# Side-chain replacements in a nanobody against PTS subunit IIA

This site asks a binder to cover greasy and charged surfaces at once. The target, subunit IIA of a PTS sugar transporter from the FCB group, presents helices bearing lysine, arginine and tyrosine, beside strands and loops that mix histidines with aliphatic side chains. Structures and binding effects here are all computed, and none is measured.

Target sequence: MVRLSPYLQKGFIRFELETRVDPPEEEDYDPIKHVARVKEALIGEIADLLSATGHVANRNKLFLDLWNREKKASTAVGHGIAIPHIRTRQVKDVLLGFARSTEGYEFAAPDGEKVHFFVVIVGPSFDPDMYLKIYKAVAEMFRYDGVREKLADTWTEGEIYRLFDGK

Starting nanobody: EVQLLESGGGLVQPGGSLRLSCAASGRITFFFSMAWFRQAPGKERELVSEINFIDYTKYADSVKGRFTISRDNSKNTLYLQMNSLKPEDTAVYYCNARDNLGNDPEDYWGQGTLVTVSS

Predicted structure:
């Protein structure tokens, strides 16, 4: 099992996501369009966080790659978890990020629940091997009992790193 | 390429039980969501149950409490335990696997197994 902490970007551990999207006036309200607006704004914040690491060639192309992937099928997996992911020409190595939201976001999850935990995986298009190993390790991390509760209760980067390494 | 092979269908009386199996082979990984769909004659294919890689399960309202989905990742096999079967459960049951890992998600389907619930 590959260790996750070497790929977890210090600039992308966000204990509370900042995205806010107000719904339109009741007469113009369309819940499907509103969820899409929320998801697009969140992907924008994610692209900004990834770009701030210094490892992204073009923030806007990365945003489009992530958003286009999200539009094809939600990357929410249920139980309050989403794993936004893409392979793109905008990075040279796998980048892993963690973010959470206390209130949660409508993210078109298969169980209809709001998403509180975002684990973002971006890898180079030319070398899928490490990307696949990291994705597997992230998926297996969420199968351990109590991982979500621990991720919700921690406020230090050190504890996040330990949790991503299975400690 | 993923290949799916269903088994376990047959004729059963109302109130009876059947267990369907779906053996998956090829480049399947445990990231795949797997599901059972069914199609009765003259009707559209409908979701019966789904299980994803973190074992979240979903059931159609018409089967809740009677059907149980499960998977054995060591054997790459999906199961559907069907109890208290009714005539309206008569359909061809299809296994589905969905690869959400790539940039373009893709569905794979089995050929189906027939379940007939009749007196």
């Amino acid at each position: 099992m590959v260790r996750l902490s070497p790929y977890l970007q210090k600039g992308f551990i966000r204990f509370e996501l900042e995205t806010r999207v107000d719904p339109p006036e009741e007469e113009d309200y369309d819940p499907i369009k509103h969820v899409a607006r929320v998801k697009e704004a969140l992907i924008g914040e994610i692209a900004d966080l990834l770009s701030a690491t210094g490892h992204v060639a073009n923030r806007n192309k990365l945003f489009l790659d992530l958003w286009n992937r999200e539009k094809k099928a939600s990357t929410a997996v249920g139980h309050g978890i989403a794993i936004p992911h893409i392979r793109t020409r905008q990075v040279k190595d796998v980048l892993l990020g963690f973010a959470r939201s206390t209130e949660g976001y409508e993210f078109a999850a298969p169980d209809g629940e709001k998403v509180h935990f975002f684990v973002v995986i971006v890898g180079p298009s030319f070398d899928p091997d490490m990307y696949l190993k990291i994705y597997k390790a992230v998926a297996e991390m969420f199968r351990y009992d109590g991982v979500r509760e621990k991720l919700a209760d921690t406020w230090t980067e050190g504890e996040i790193y330990r949790l991503f390494d299975g400690k | 390429e993923v290949q799916l092979l269903e088994s376990g269908g047959g004729l059963v009386q109302p109130g009876g039980s059947l267990r369907l199996s779906c053996a998956a082979s090829g480049r399947i990984t445990f990231f795949f969501s797997m599901a059972w769909f069914r199609q009765a004659p003259g009707k559209e294919r409908e979701l019966v149950s789904e299980i994803n890689f973190i074992d979240y399960t979903k059931y159609a309202d018409s089967v809740k409490g009677r059907f149980t989905i499960s998977r054995d990742n060591s054997k790459n096999t999906l199961y559907l335990q069907m109890n208290s079967l009714k005539p309206e459960d008569t359909a061809v049951y299809y296994c589905n696997a969905r690869d959400n890992l790539g940039n373009d998600p893709e569905d794979y389907w089995g050929q189906g197994t027939l379940v007939t619930v009749s007196s």

Numbering is sequential along each chain, with no antibody scheme applied. Each variant is made from the incumbent, the best design so far, and compared with it.

## F31->I and P105->R

In the binder's CDR1, F31 rests against target Y135, K136 and A139, while P105 in CDR3 lies on target R69, K72 and A73. With both replaced, the variant is a poorer predicted binder, and the starting design stays.

No reliable complex emerges, so the new contacts are unknown. Isoleucine offers less surface than phenylalanine, and arginine may be repelled by target R69 and K72, but these effects cannot be separated.

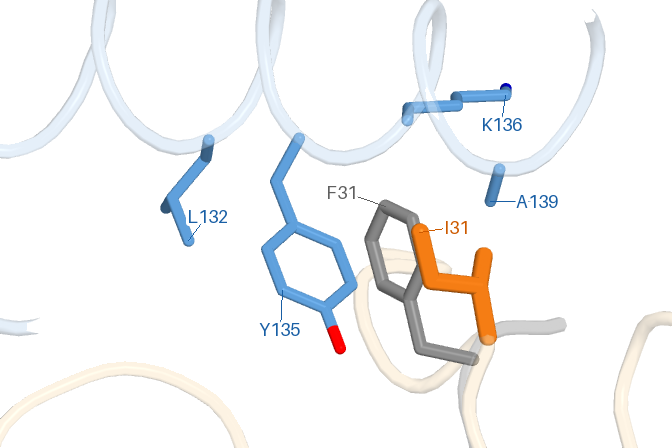
F31->I near target L132, Y135, K136 and A139, with the old side chain gray, the new one orange and target residues blue. Only one of the repeated predictions is pictured each time, with dashes for its possible hydrogen bonds; the description keeps to bonds found in a majority of the models.

## I28->P and G102->T

Binder I28, in CDR1, has no consistent contact with the target, and G102 in CDR3 hydrogen-bonds through its backbone to target R69. The pair is computed to be favorable, and this variant becomes the incumbent.

P28 stays clear of the target, and T102 keeps the backbone bond. Binder F31 shifts from target K136 and A139 toward L132, binder F53 gains target Y135, and binder F30 leaves target E140. Both replacements restrict backbone motion, so either might help by shaping its loop.

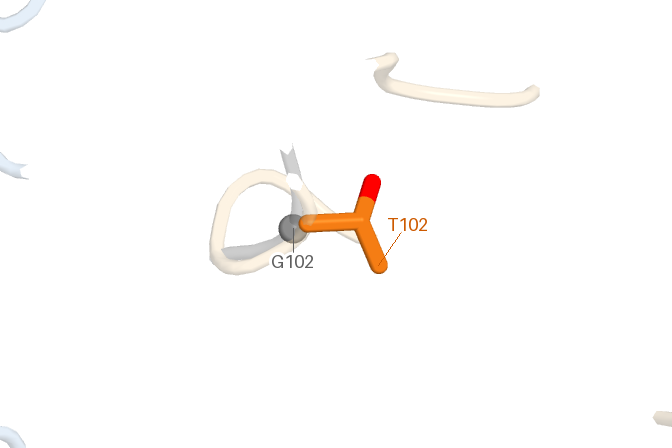
G102->T, with no target residue near enough to appear.

## R98->W and P105->Y

Both positions are in the binder's CDR3, where R98 grazes target A73 and P105 sits against target R69 and K72. Replacing them is predicted to be severely damaging, and neither change is kept.

The variant has no dependable docked structure. Large aromatic rings may crowd the target surface or distort CDR3, though either one could be responsible.

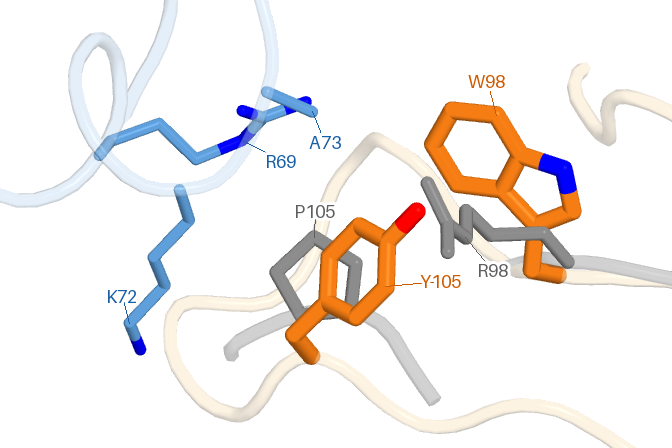
R98->W and P105->Y, shown with target R69, K72 and A73.

## N52->G and N103->F

Binder N52, in CDR2, hydrogen-bonds to the backbone of target V77. In CDR3, N103 contacts target I86 and bonds to the backbone of target R87, while its own backbone bonds to target K72. These replacements are expected to hurt, so the incumbent stands.

G52 has no lasting contact. F103 lies against target R69 and I86 and keeps the K72 bond, but its ring cannot bond to R87. Binder F30 and Y56 pick up contacts elsewhere, which apparently do not make up for the emptied position 52, the lost R87 bond or both.

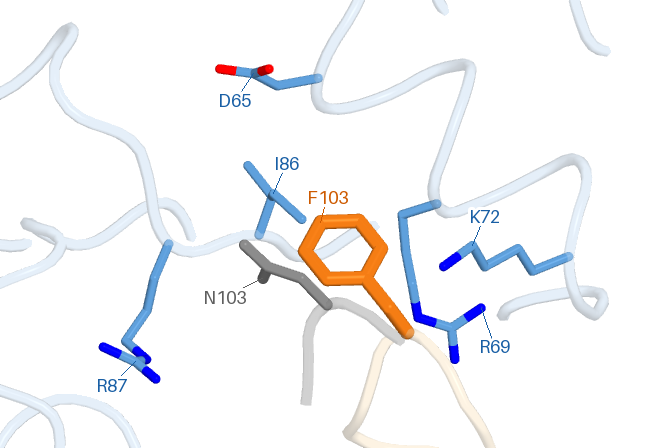
N103->F among target D65, R69, K72, I86 and R87.

## Y56->R and N103->D

Binder Y56, in CDR2, leans on target H79, and binder N103 engages target K72, I86 and R87. The result is a much poorer predicted binder and is set aside.

Its placement on the target is uncertain. Aspartate matches asparagine in size but lacks the amide hydrogen-bond donor, which may matter at the target's R87 backbone. The new charge at position 56 could also contribute.

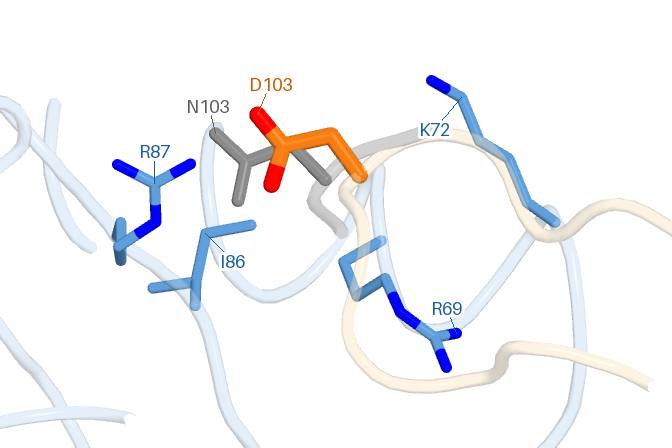
N103->D with target R69, K72, I86 and R87.

## T102->I

Binder T102 meets the target through a backbone hydrogen bond to R69. Isoleucine is predicted to be tolerated, with no clear gain, so threonine stays.

I102 only brushes target R69, and binder Y56 gains target P110. Neither the hydroxyl nor that backbone bond seems essential.

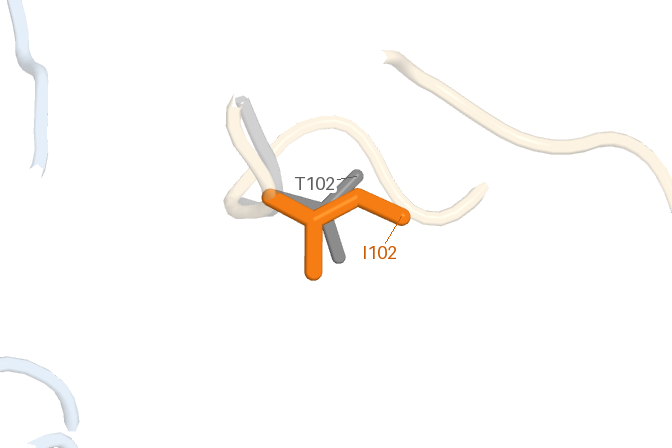
T102->I, where no target residue is within drawing range.

## N103->S

Binder N103 lies on target I86 and bonds to target K72 and R87. Serine is computed to be strongly unfavorable and is dropped.

No trustworthy pose is found, but this lone replacement shows that the position itself matters. Serine is probably too short both to cover target I86 and to reach the R87 backbone.

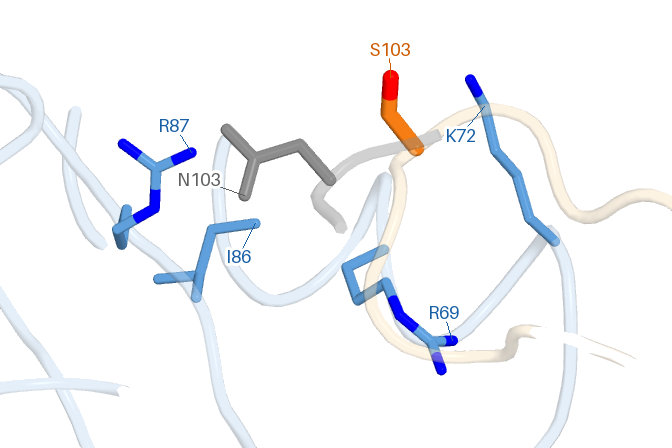
N103->S beside target R69, K72, I86 and R87.

## K58->I

Binder K58, in CDR2, makes only glancing contact with target P110. The isoleucine variant is a better predicted binder and takes over as the incumbent.

I58 settles against target P110 and D111. A branched hydrocarbon probably suits the nonpolar proline ring better than a flexible, charged lysine does, even with an aspartate nearby.

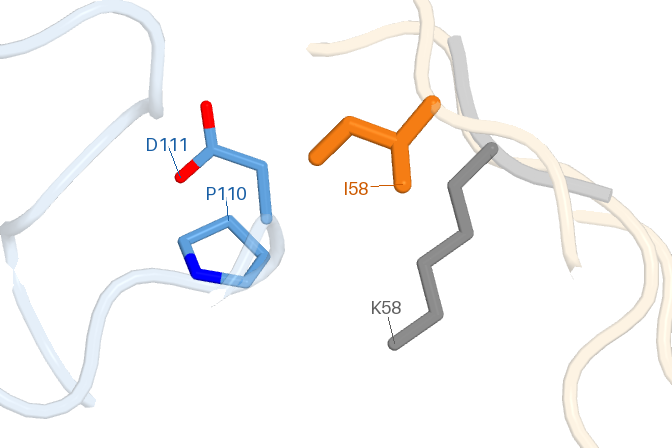
K58->I next to target P110 and D111.

## D55->I and D104->G

Both binder aspartates form salt bridges, D55 in CDR2 with target R143 and D104 in CDR3 with target K72. The double replacement is expected to hurt badly and is not carried forward.

I55 rests on target R143, and G104 hardly reaches target R69 and K72. Binder T102 loses its bond to target R69, while binder Y56 trades target I81 for D111. Lost charge pairing is the likely cost, perhaps compounded by glycine loosening CDR3, but the share of each replacement is unknown.

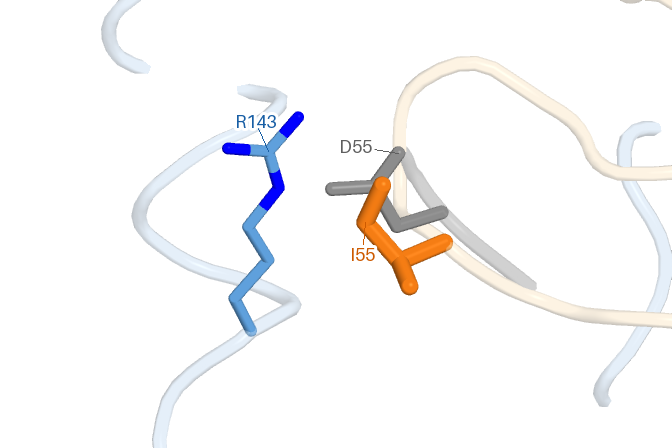
D55->I with target R143.

## F30->L and Y56->S

Binder F30, in CDR1, contacts target K136. Binder Y56 now covers target H79 and I81 and hydrogen-bonds to the backbone of target F142. The pair is computed to be roughly neutral, leaving the incumbent in place.

L30 just skims target R143, and S56 does the same at target H79. So little change after losing both rings suggests that these positions are peripheral, unless the effects offset each other.

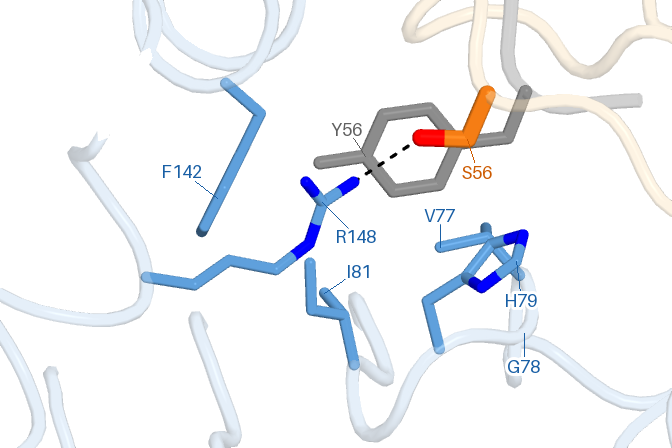
Y56->S amid target V77, G78, H79, I81, F142 and R148.

## N100->Q

Binder N100, in CDR3, uses its backbone to hydrogen-bond to target R69 and H85. Glutamine is expected neither to help nor to hurt, and asparagine remains.

Q100 keeps those bonds and adds a side-chain bond to target R69. That addition may repay only the cost of desolvating and ordering a longer side chain.

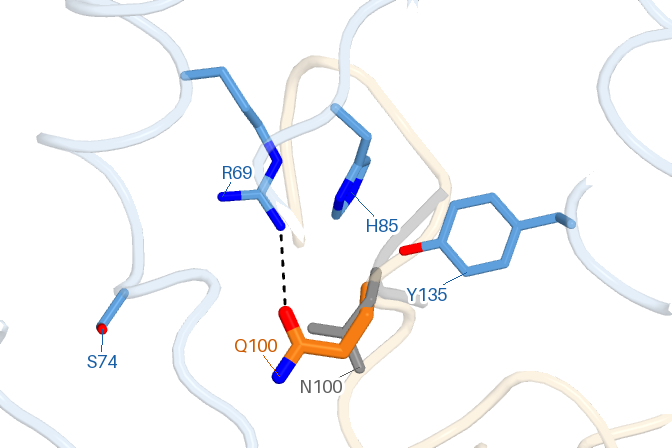
N100->Q with target R69, S74, H85 and Y135.

## T57->S

Binder T57, in CDR2, is in marginal contact with target H79. Serine leaves predicted binding about the same and is not adopted.

S57 touches that histidine just as lightly, so the missing methyl group probably contributes little.

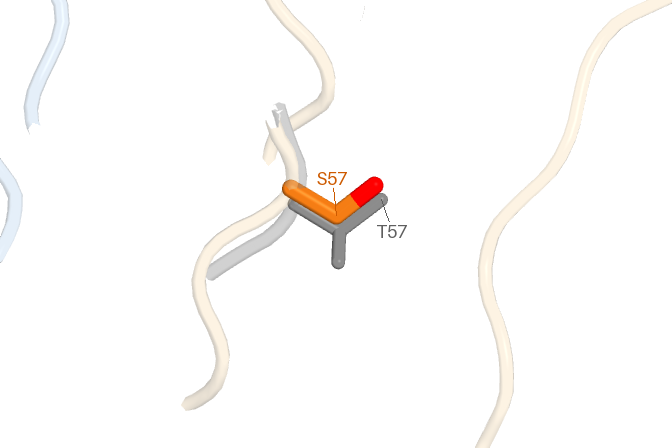
T57->S, with no target residue close enough to show.

## N103->Q

Binder N103 still spans target K72, I86 and R87. Lengthening it to glutamine is predicted to be damaging, and the incumbent holds.

Q103 makes the same contacts, so these do not explain the loss. The extra methylene may strain the fit. Along with the serine result, this suggests that both the amide and its reach matter.

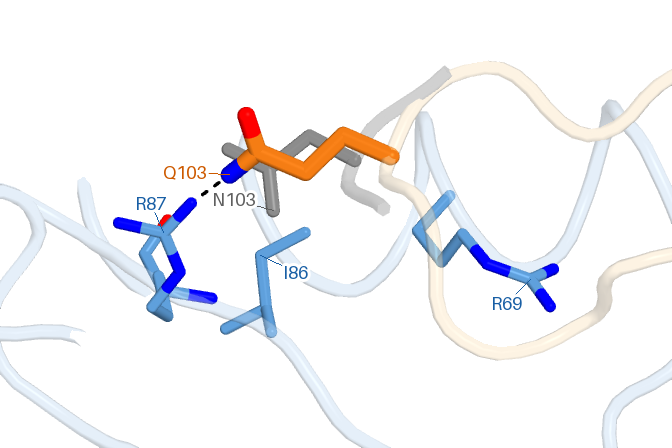
N103->Q alongside target R69, I86 and R87.

## Y56->N

Binder Y56 lies over target H79 and I81, with a hydrogen bond to the target's F142 backbone. Asparagine is predicted to be tolerated without improving anything, so tyrosine is retained.

N56 stays against target H79, bonds to it, and also bonds to the backbone of target V77 and G78. These polar contacts seem to be an even trade for those of the ring.

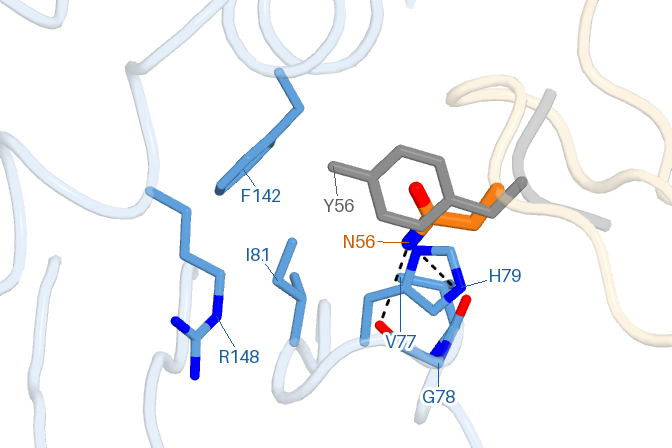
Y56->N near target V77, G78, H79, I81, F142 and R148.

## F53->I and P105->E

Binder F53, in CDR2, nestles among target V77, I83 and Y135, and its backbone bonds to target R143. Binder P105 lies on target R69 and K72. Together the replacements are computed to be unfavorable, and both are discarded.

I53 keeps most of these contacts but exchanges target I83 for A139. E105 forms a salt bridge with target R69, while binder T102 loses its bond to that arginine and binder Y56 moves off target I81. The new ion pair may not compensate for reduced nonpolar packing at either position.

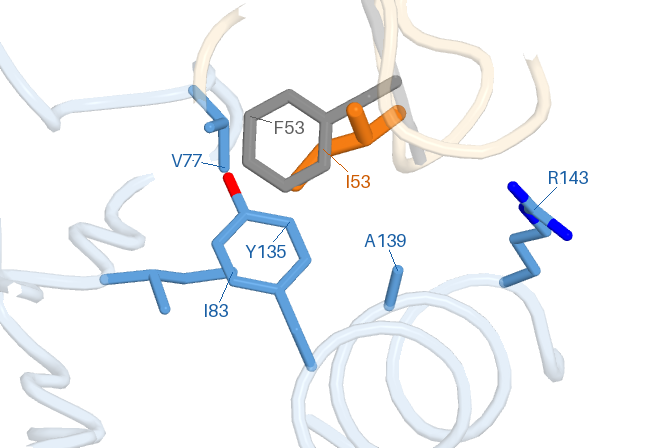
F53->I with target V77, I83, Y135, A139 and R143.

## N52->I and P105->V

Binder N52 hydrogen-bonds to the backbone of target V77, and binder P105 contacts target R69 and K72. This combination is predicted to be advantageous and becomes the incumbent.

I52 fits against target V77 and P110, and V105 adds target A73 to the proline's contacts. Binder F30, F53 and I54 gain target A139, F142 and R143, respectively, though I54 leaves target V77. Binder D55 loses its salt bridge and T102 its backbone bond. Better nonpolar packing plausibly outweighs these losses, but neither replacement can be credited alone.

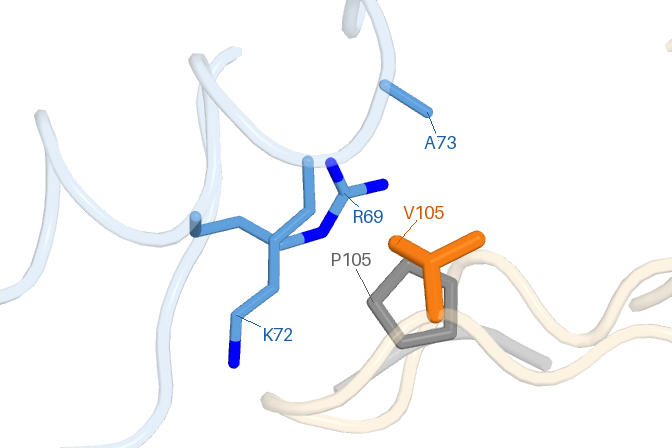
P105->V against target R69, K72 and A73.

## What the target wants

The best design carries I28->P, N52->I, K58->I, G102->T and P105->V, and is a far better predicted binder than the start.

Final nanobody: EVQLLESGGGLVQPGGSLRLSCAASGRPTFFFSMAWFRQAPGKERELVSEIIFIDYTIYADSVKGRFTISRDNSKNTLYLQMNSLKPEDTAVYYCNARDNLTNDVEDYWGQGTLVTVSS

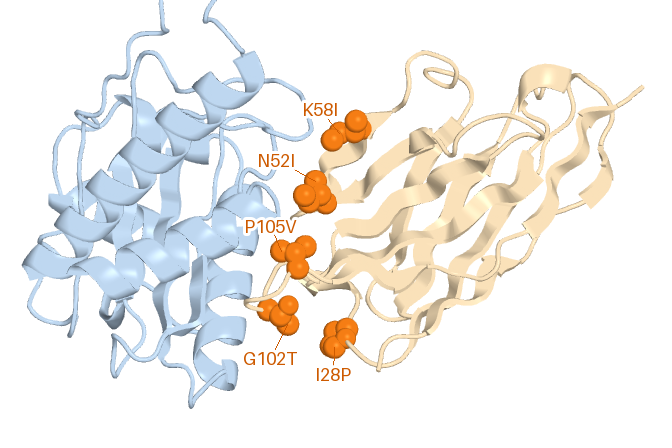
The whole final complex, with the target pale blue, the binder pale orange and side chains that differ from the start as orange spheres.

The predictions favor a largely nonpolar CDR2. Isoleucine at binder position 58, against target P110, is the one gain isolated by a single replacement. Binder I52 covers target V77 and P110, while F53 and I54 extend the patch across target A139 and F142. Binder F31 and L101 lie on target L132 and Y135.

In CDR3, the predictions favor precise polar geometry. Asparagine at binder position 103, against target I86 and the R87 backbone, is the clearest requirement, since both serine and glutamine lower predicted binding. The backbone of binder N100 holds target R69 and H85. Binder D104 keeps its salt bridge to target K72 and looks worth preserving, although it is never replaced alone. The D55 bridge appears dispensable.

Binder position 105 seems to suit a compact nonpolar side chain. Variants with arginine, tyrosine or glutamate there are all poorer predicted binders, though each carries a second replacement. Binder positions 30, 56, 57, 100 and 102 tolerate some change. The predictions argue against disturbing N103, stripping both aspartates at 55 and 104, or loading CDR3 with large rings, and they give no reason to count on an added hydrogen bond or salt bridge alone.